Mutations in a minibinder against Csm2

The target was the CRISPR system Cms protein Csm2 from Chromatiaceae.

Target sequence: MDLSRVRFGANLEAQLFNEVAQRCAKTISESNQRCNKPSQLRRFYDELLMWVAKVEQAPERFAEYRPFILMLNAKAAYAKGRDLVDANFVALLNHCLRQAEDAKTLGQVKLFLEAFLGFYKAERPREN

Starting binder sequence: GKEEAIEELIEAAVEDPDALGEALVRFFDAYFPESDDIFEMFERPDPEKLLRGWRAYKAGKLDEFLQ

Co-folded model of the target and the binder:
Amino acid sequence: MDLSRVRFGANLEAQLFNEVAQRCAKTISESNQRCNKPSQLRRFYDELLMWVAKVEQAPERFAEYRPFILMLNAKAAYAKGRDLVDANFVALLNHCLRQAEDAKTLGQVKLFLEAFLGFYKAERPREN
Amino acid sequence: GKEEAIEELIEAAVEDPDALGEALVRFFDAYFPESDDIFEMFERPDPEKLLRGWRAYKAGKLDEFLQ
Repeated sequence: MDLSRVRFGANLEAQLFNEVAQRCAKTISESNQRCNKPSQLRRFYDELLMWVAKVEQAPERFAEYRPFILMLNAKAAYAKGRDLVDANFVALLNHCLRQAEDAKTLGQVKLFLEAFLGFYKAERPREN
Repeated sequence: GKEEAIEELIEAAVEDPDALGEALVRFFDAYFPESDDIFEMFERPDPEKLLRGWRAYKAGKLDEFLQ
């Protein structure tokens, strides 16, 4: 899966939250219909939202929160072991989270995953 | 400590998610056979116990660790 356009930081590509997110959603929706249910992927986004809220309240504590944000990768590895998500979703999540280096980049990751899930639901509309 | 356990688990999840996934499935099936909720299950054991399980898996000794 090509993740080279999924980049966060100072200079965002104009299509990051649109065409880039949509292509990721299409690729993952087509990779394995037995896993990656929209409700399962949303659980990871929902947990990220909790950390985004904590960071927004105290951006100076980001380094304290970062290990727990990155622990989502371990949860994704476990979910893959249960056949709930596949390697493409695990790779997308890891690629996004490793770029969350402060409150700003964490907020960009949140916006990207929000856009991704919106397009993903459109790709698998009859699934929970 | 706890921080070091979290860092090692994060590294494993990045470098070898398939191996970590298998180890965690076996660990949680042994200690928490009643739960299917992956997010709830990560709140039950402390990170140091998870790390010991992961290290046992890498050493080929997970069965001994789980008893």

All structures and outcomes were computed rather than measured, each effect resting on a prediction model's score for the interface.

1. The mutant F28S/F39L was a far poorer predicted binder than the starting design. In binder helix 2, F28 had rested against target Y78; serine kept that contact and formed hydrogen bonds to target Y78 and R82. In helix 3, F39 had lain against target R43, F44, E47 and K75, of which leucine retained only K75. The hydrogen bonds apparently could not repay the loss of aromatic surface, although the shares of the two mutations could not be separated.

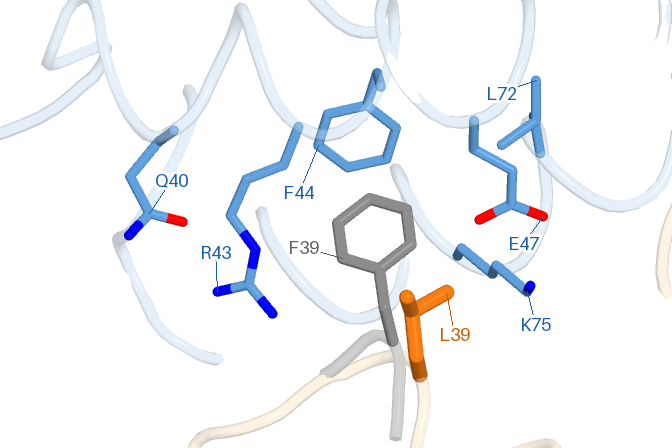
F39L is shown with target Q40, R43, F44, E47, L72 and K75, the old side chain in gray, the new one in orange and the target residues in blue. Only one of the repeated predictions is pictured each time, with dashes for its possible hydrogen bonds; the text counts only contacts that most of the models share.

2. With F28M alone, predicted affinity fell below that of the starting design. Methionine met target Y78 just as phenylalanine had. The difference probably lay in the quality of the contact, since a flexible thioether chain offers a tyrosine ring a less well-defined surface than another ring does.

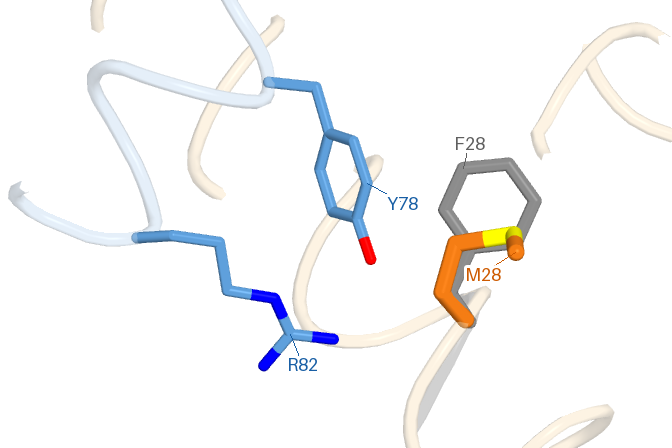
F28M is shown beside target Y78 and R82.

3. L20A, in binder helix 2, was predicted to be severely damaging. Leucine had covered target A74 and A77, whereas alanine only grazed A77. A new contact between binder V14 and target N73 did not compensate. Alanines project very little from a helix, so this patch of the target probably needed a longer side chain from the binder to close the gap.

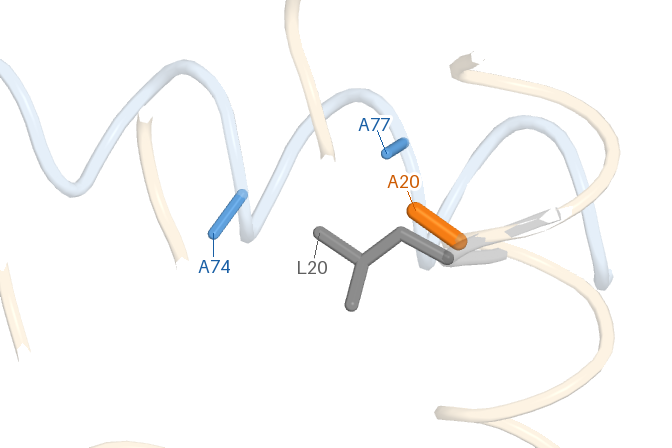
L20A is shown with target A74 and A77.

4. The F28W mutant was far inferior to the starting design by the score. Its binding geometry could not be modelled reliably, leaving the fate of the contact with target Y78 unknown. Taken with the serine and methionine mutants, the result suggested that the site suited the particular size and shape of phenylalanine, and that an aromatic ring was not in itself sufficient.

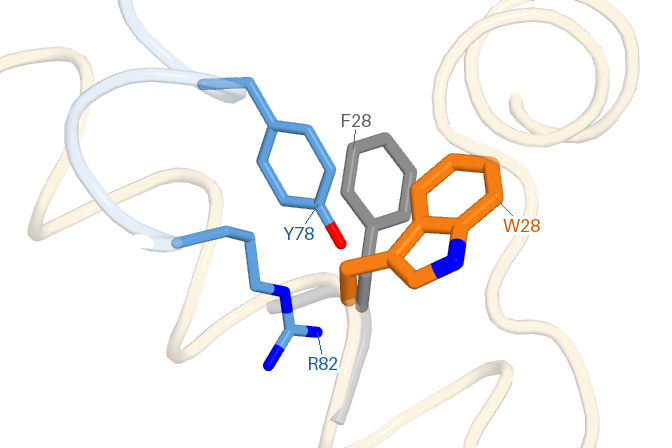
F28W is shown together with target Y78 and R82.

5. Predicted affinity fell steeply with I6L, in binder helix 1. Isoleucine had fitted against a nonpolar patch formed by target P67, F68 and M71, but the placement of the mutant was too uncertain to interpret. Leucine has the same volume and branches one carbon farther from the backbone, so shape was a likelier cause than any change in hydrophobicity.

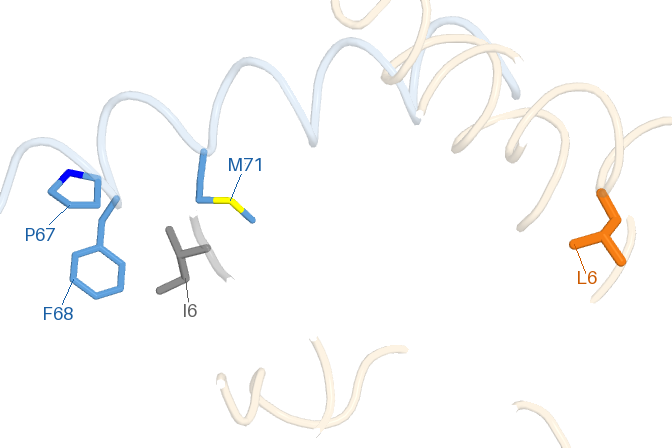
I6L is shown with target P67, F68 and M71, the mutant laid onto the earlier design's pose.

6. I10M, one turn along the same helix, gave a much poorer predicted binder. Isoleucine had engaged target P67, L70 and M71; methionine left them and lay against target N73. The disturbance spread, as binder A13 and L20 both lost target A74 and binder P17 lost target V90. A compact, branched side chain at position 10 may therefore have helped to seat the neighbouring parts of the interface.

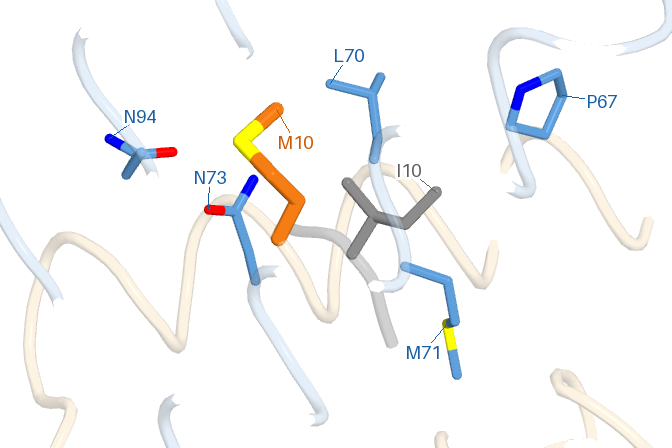
I10M is shown among target P67, L70, M71, N73 and N94.

7. The helix 2 mutation L24I was predicted to be highly damaging. Leucine had leaned on target Y78, and no dependable arrangement emerged for the mutant. Branching next to the backbone may have spoiled the fit to the ring or strained the helix. As at binder position 6, leucine and isoleucine were not interchangeable.

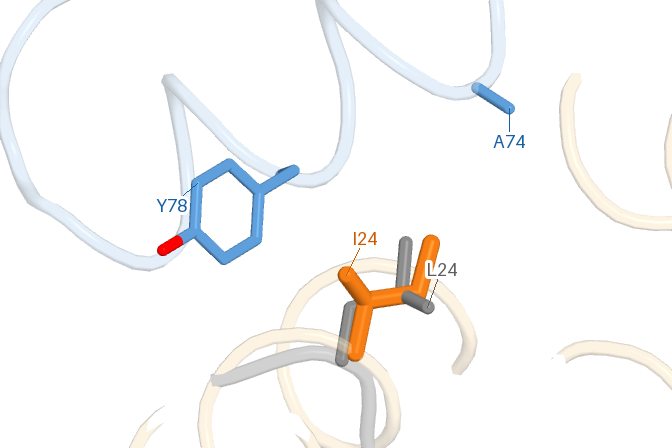
L24I is shown with target A74 and Y78.

8. For I10E/D18S, predicted affinity fell sharply. Glutamate at binder position 10 kept target L70 and formed a hydrogen bond to target N73, but gave up P67 and M71. In helix 2, the salt bridge from D18 to target K80 became a hydrogen bond from serine. Either the charge introduced beside a nonpolar patch or the loss of the ion pair could have been responsible.

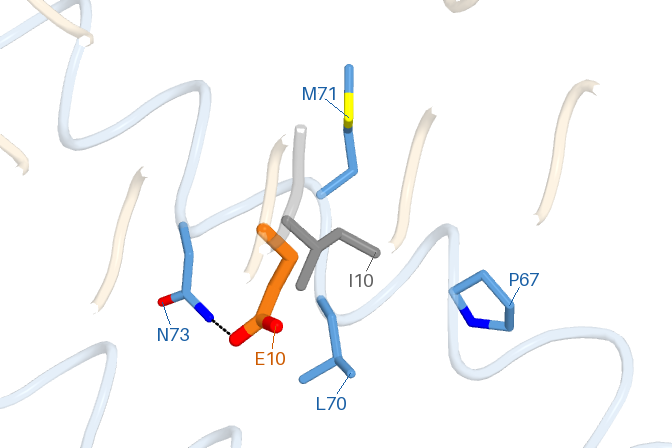
I10E is shown with target P67, L70, M71 and N73.

9. By the score, P17L/F39L was greatly inferior to the starting design. Binder P17, in helix 2, had touched target V90, while F39 had occupied the site lined by target R43, F44, E47 and K75. The modelled complex was too doubtful to reveal new contacts. F39L had also been present in the first mutant, which cast suspicion on it without clearing P17L.

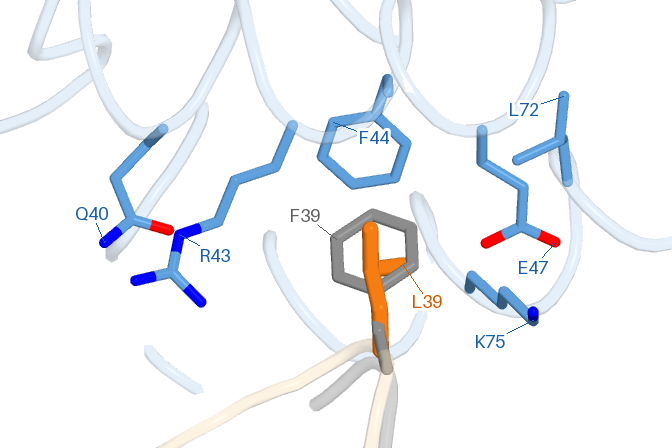
F39L is shown amid target Q40, R43, F44, E47, L72 and K75.

10. The mutant D29R/I38P was a far poorer predicted binder. Binder D29 had formed a salt bridge with target R82, and I38, in helix 3, had nestled against target F44, Y78 and A79. The mutant could not be positioned with confidence. Both mutations were plausible causes, because arginine would put like charges together and proline would remove a branched side chain while constraining the backbone.

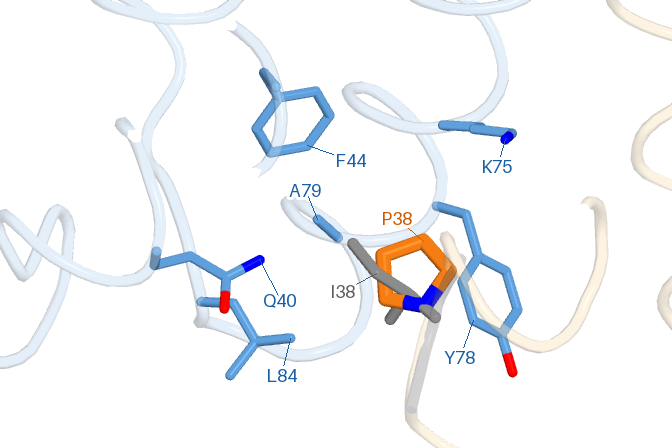
I38P is shown with target Q40, F44, K75, Y78, A79 and L84.

11. L24E/V25Q, at adjacent positions of binder helix 2, was predicted to be very damaging. Both original residues had bordered target Y78, and V25 had also reached target G81 and R82. No trustworthy contacts could be assigned to their replacements. Polar groups are costly to strip of water, which may have made them poor substitutes around the tyrosine ring.

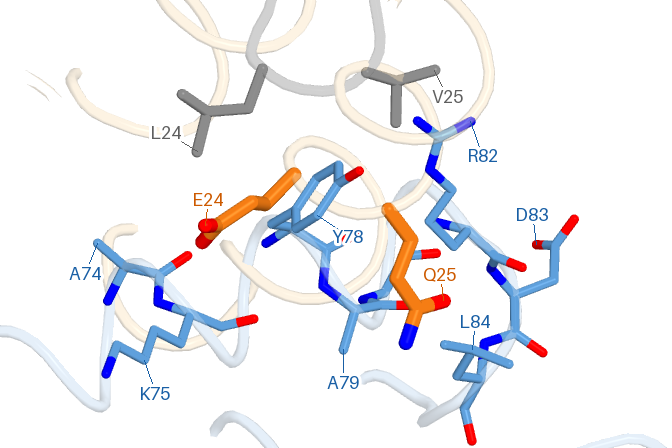
L24E/V25Q is shown, laid onto the earlier design's pose, with target residues including A74, Y78, K80 and R82.

12. With E3L/F27Y, predicted affinity rose, and this mutant replaced the starting sequence as the best design so far. In binder helix 1, E3 had made no lasting contact with the target, whereas leucine reached target P67. Position 27, in helix 2, had no steady target partner as either phenylalanine or tyrosine. Wider coverage of the nonpolar patch beside binder I6 and I10 was a reasonable explanation, but neither mutation was tested alone.

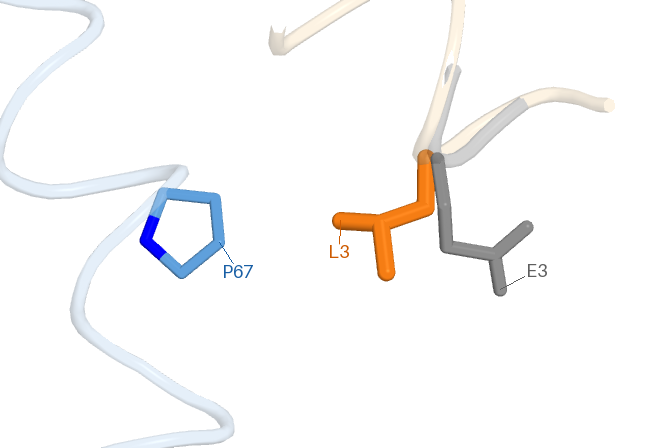
E3L is shown beside target P67.

13. Adding V14H/M41Y produced a mutant far inferior by the score to the best design so far. In helix 1, binder V14 had contacted target N94, and histidine met target R98 instead. In helix 3, M41 had lain against target Y78 in the parent design, but tyrosine found no consistent partner. Binder I38 gained a contact with target L84, which was evidently too little to offset the cost of one or both mutations.

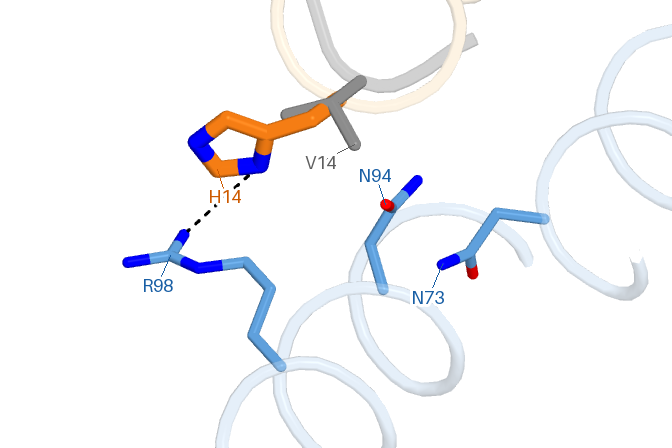
V14H is shown with target N73, N94 and R98.

14. I10V/P17T was predicted to be tolerated, scoring about level with the best design so far, and was not carried forward. Valine kept target L70 and M71 but lost P67, while binder L9 gained a contact with target M71. Threonine at position 17 touched target A77 in place of V90. Unlike methionine and glutamate, valine shares isoleucine's branching next to the backbone, which may have preserved the fit, although opposing effects of the two mutations could not be excluded.

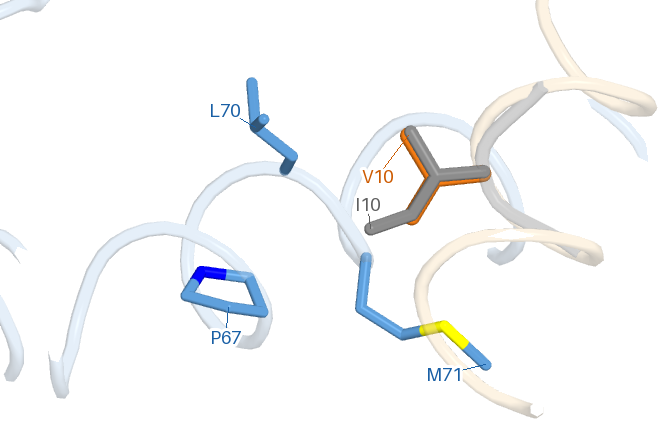
I10V is shown with target P67, L70 and M71.

15. The single mutation M41L gave a better predicted binder and was retained alongside E3L/F27Y. Leucine lay against target Y78 as methionine had, and nearby binder I38 gained a contact with target K75. Being less flexible than methionine and less bulky than the tyrosine tried earlier, leucine may have let helix 3 settle more closely against the target.

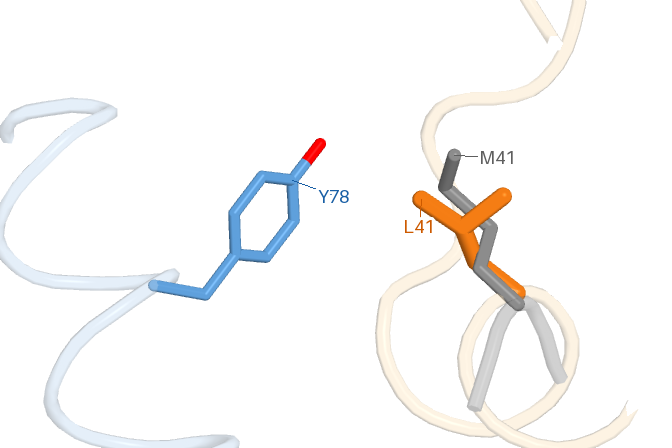
M41L is shown next to target Y78.

16. A13I, in binder helix 1, caused a large fall in predicted affinity from the best design so far. The alanine methyl group had sat against target N73 and A74, and the isoleucine mutant yielded no reliable binding mode. The helices of binder and target probably approached too closely here to admit a larger, branched side chain.

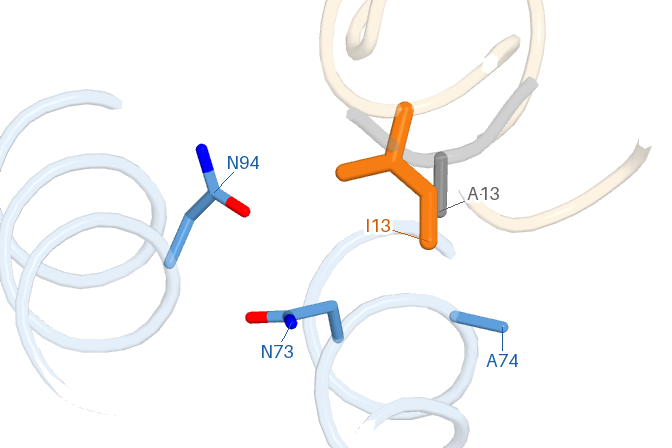
A13I is shown with target N73, A74 and N94.

17. The pair E7Y/F39N was predicted to be strongly damaging. In helix 1, binder E7 had only brushed target P67, and tyrosine held no stable contact. Asparagine at position 39 touched target R43 and formed a hydrogen bond to it, but lost target F44, E47 and K75, and the binder adopted a different pose. The result again pointed to a need for the phenyl ring, though it did not isolate F39N.

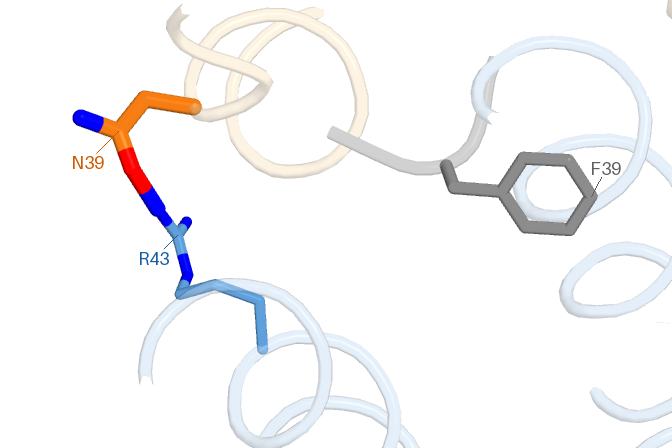
F39N is shown with target R43, the old binder laid onto the new pose.

18. The S35I mutant was superior by the score and became the best design so far. Position 35 lay in the binder loop between helices 2 and 3, and neither serine nor isoleucine engaged the target persistently. The contacts thus did not explain the gain; an effect on the conformation of the loop was only a possibility.

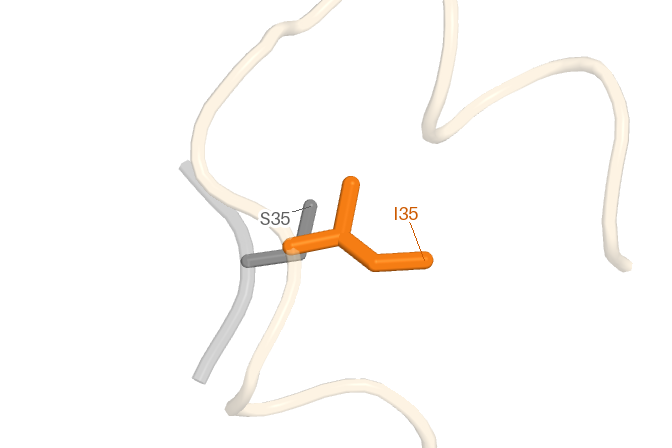
S35I is shown with no target residue near enough to be drawn.

19. D29L, in binder helix 2, made a much poorer predicted binder than the best design so far. The salt bridge to target R82 disappeared, leucine found no steady contact in its place, and the binder shifted on the target. This single mutation supported the inference that a negative charge at position 29 helped to hold the binder in register, in keeping with the earlier D29R/I38P mutant.

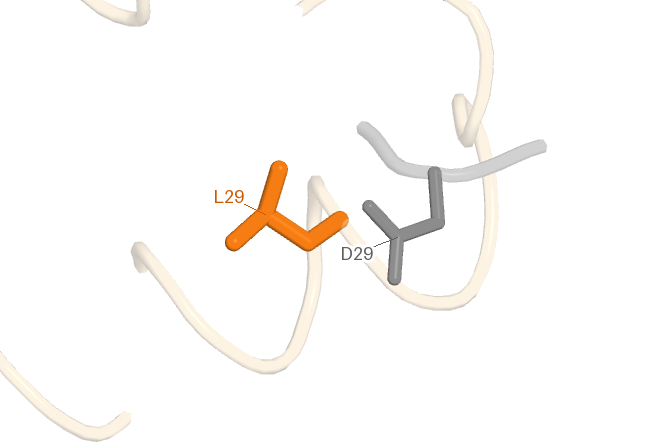
D29L is shown with the old binder laid onto the new pose and no target residue close enough to appear.

The best design overall carried E3L/F27Y/S35I/M41L. It was a far better predicted binder than the starting design, and its interface was modelled with confidence.

Final binder sequence: GKLEAIEELIEAAVEDPDALGEALVRYFDAYFPEIDDIFELFERPDPEKLLRGWRAYKAGKLDEFLQ

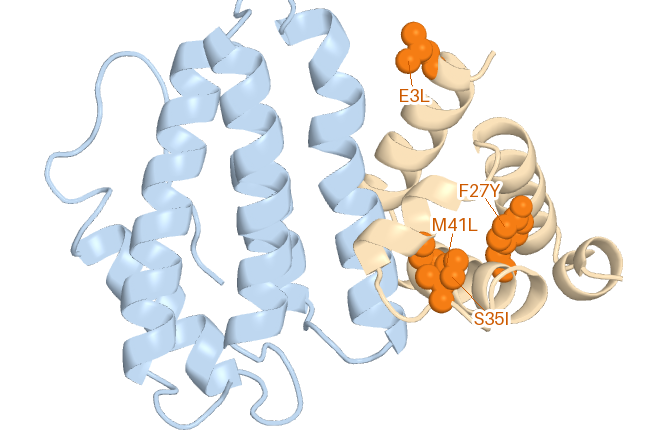
The whole final complex is shown with the target in pale blue, the binder in pale orange and the side chains that differ from the start as orange spheres.

The predictions favoured a binder that enclosed target Y78 in closely fitted nonpolar side chains, supplied by L24, V25 and F28 of helix 2 and I38, L41 and F42 of helix 3. Single mutations supported leucine at positions 24 and 41 and phenylalanine at 28. The nonpolar patch of target P67, F68, L70 and M71 was best served by isoleucine at binder position 6 and isoleucine, or perhaps valine, at 10, with leucine at 3 a likely help. Around target A74, the preferred binder residues were a small alanine at 13 and a longer leucine at 20. Phenylalanine at binder position 39 appeared to suit the site between target F44 and K75, although it was only ever changed together with another residue.

Basic target residues were met by acidic ones, with binder D18, D29 and D37 paired to target K80, R82 and R43, respectively; of these, only D29 was tested alone. The predictions argued against removing that charge, enlarging binder A13, shortening L20, or exchanging leucine and isoleucine at positions 6 and 24. They also disfavoured the double mutants that traded nonpolar contact for hydrogen bonds.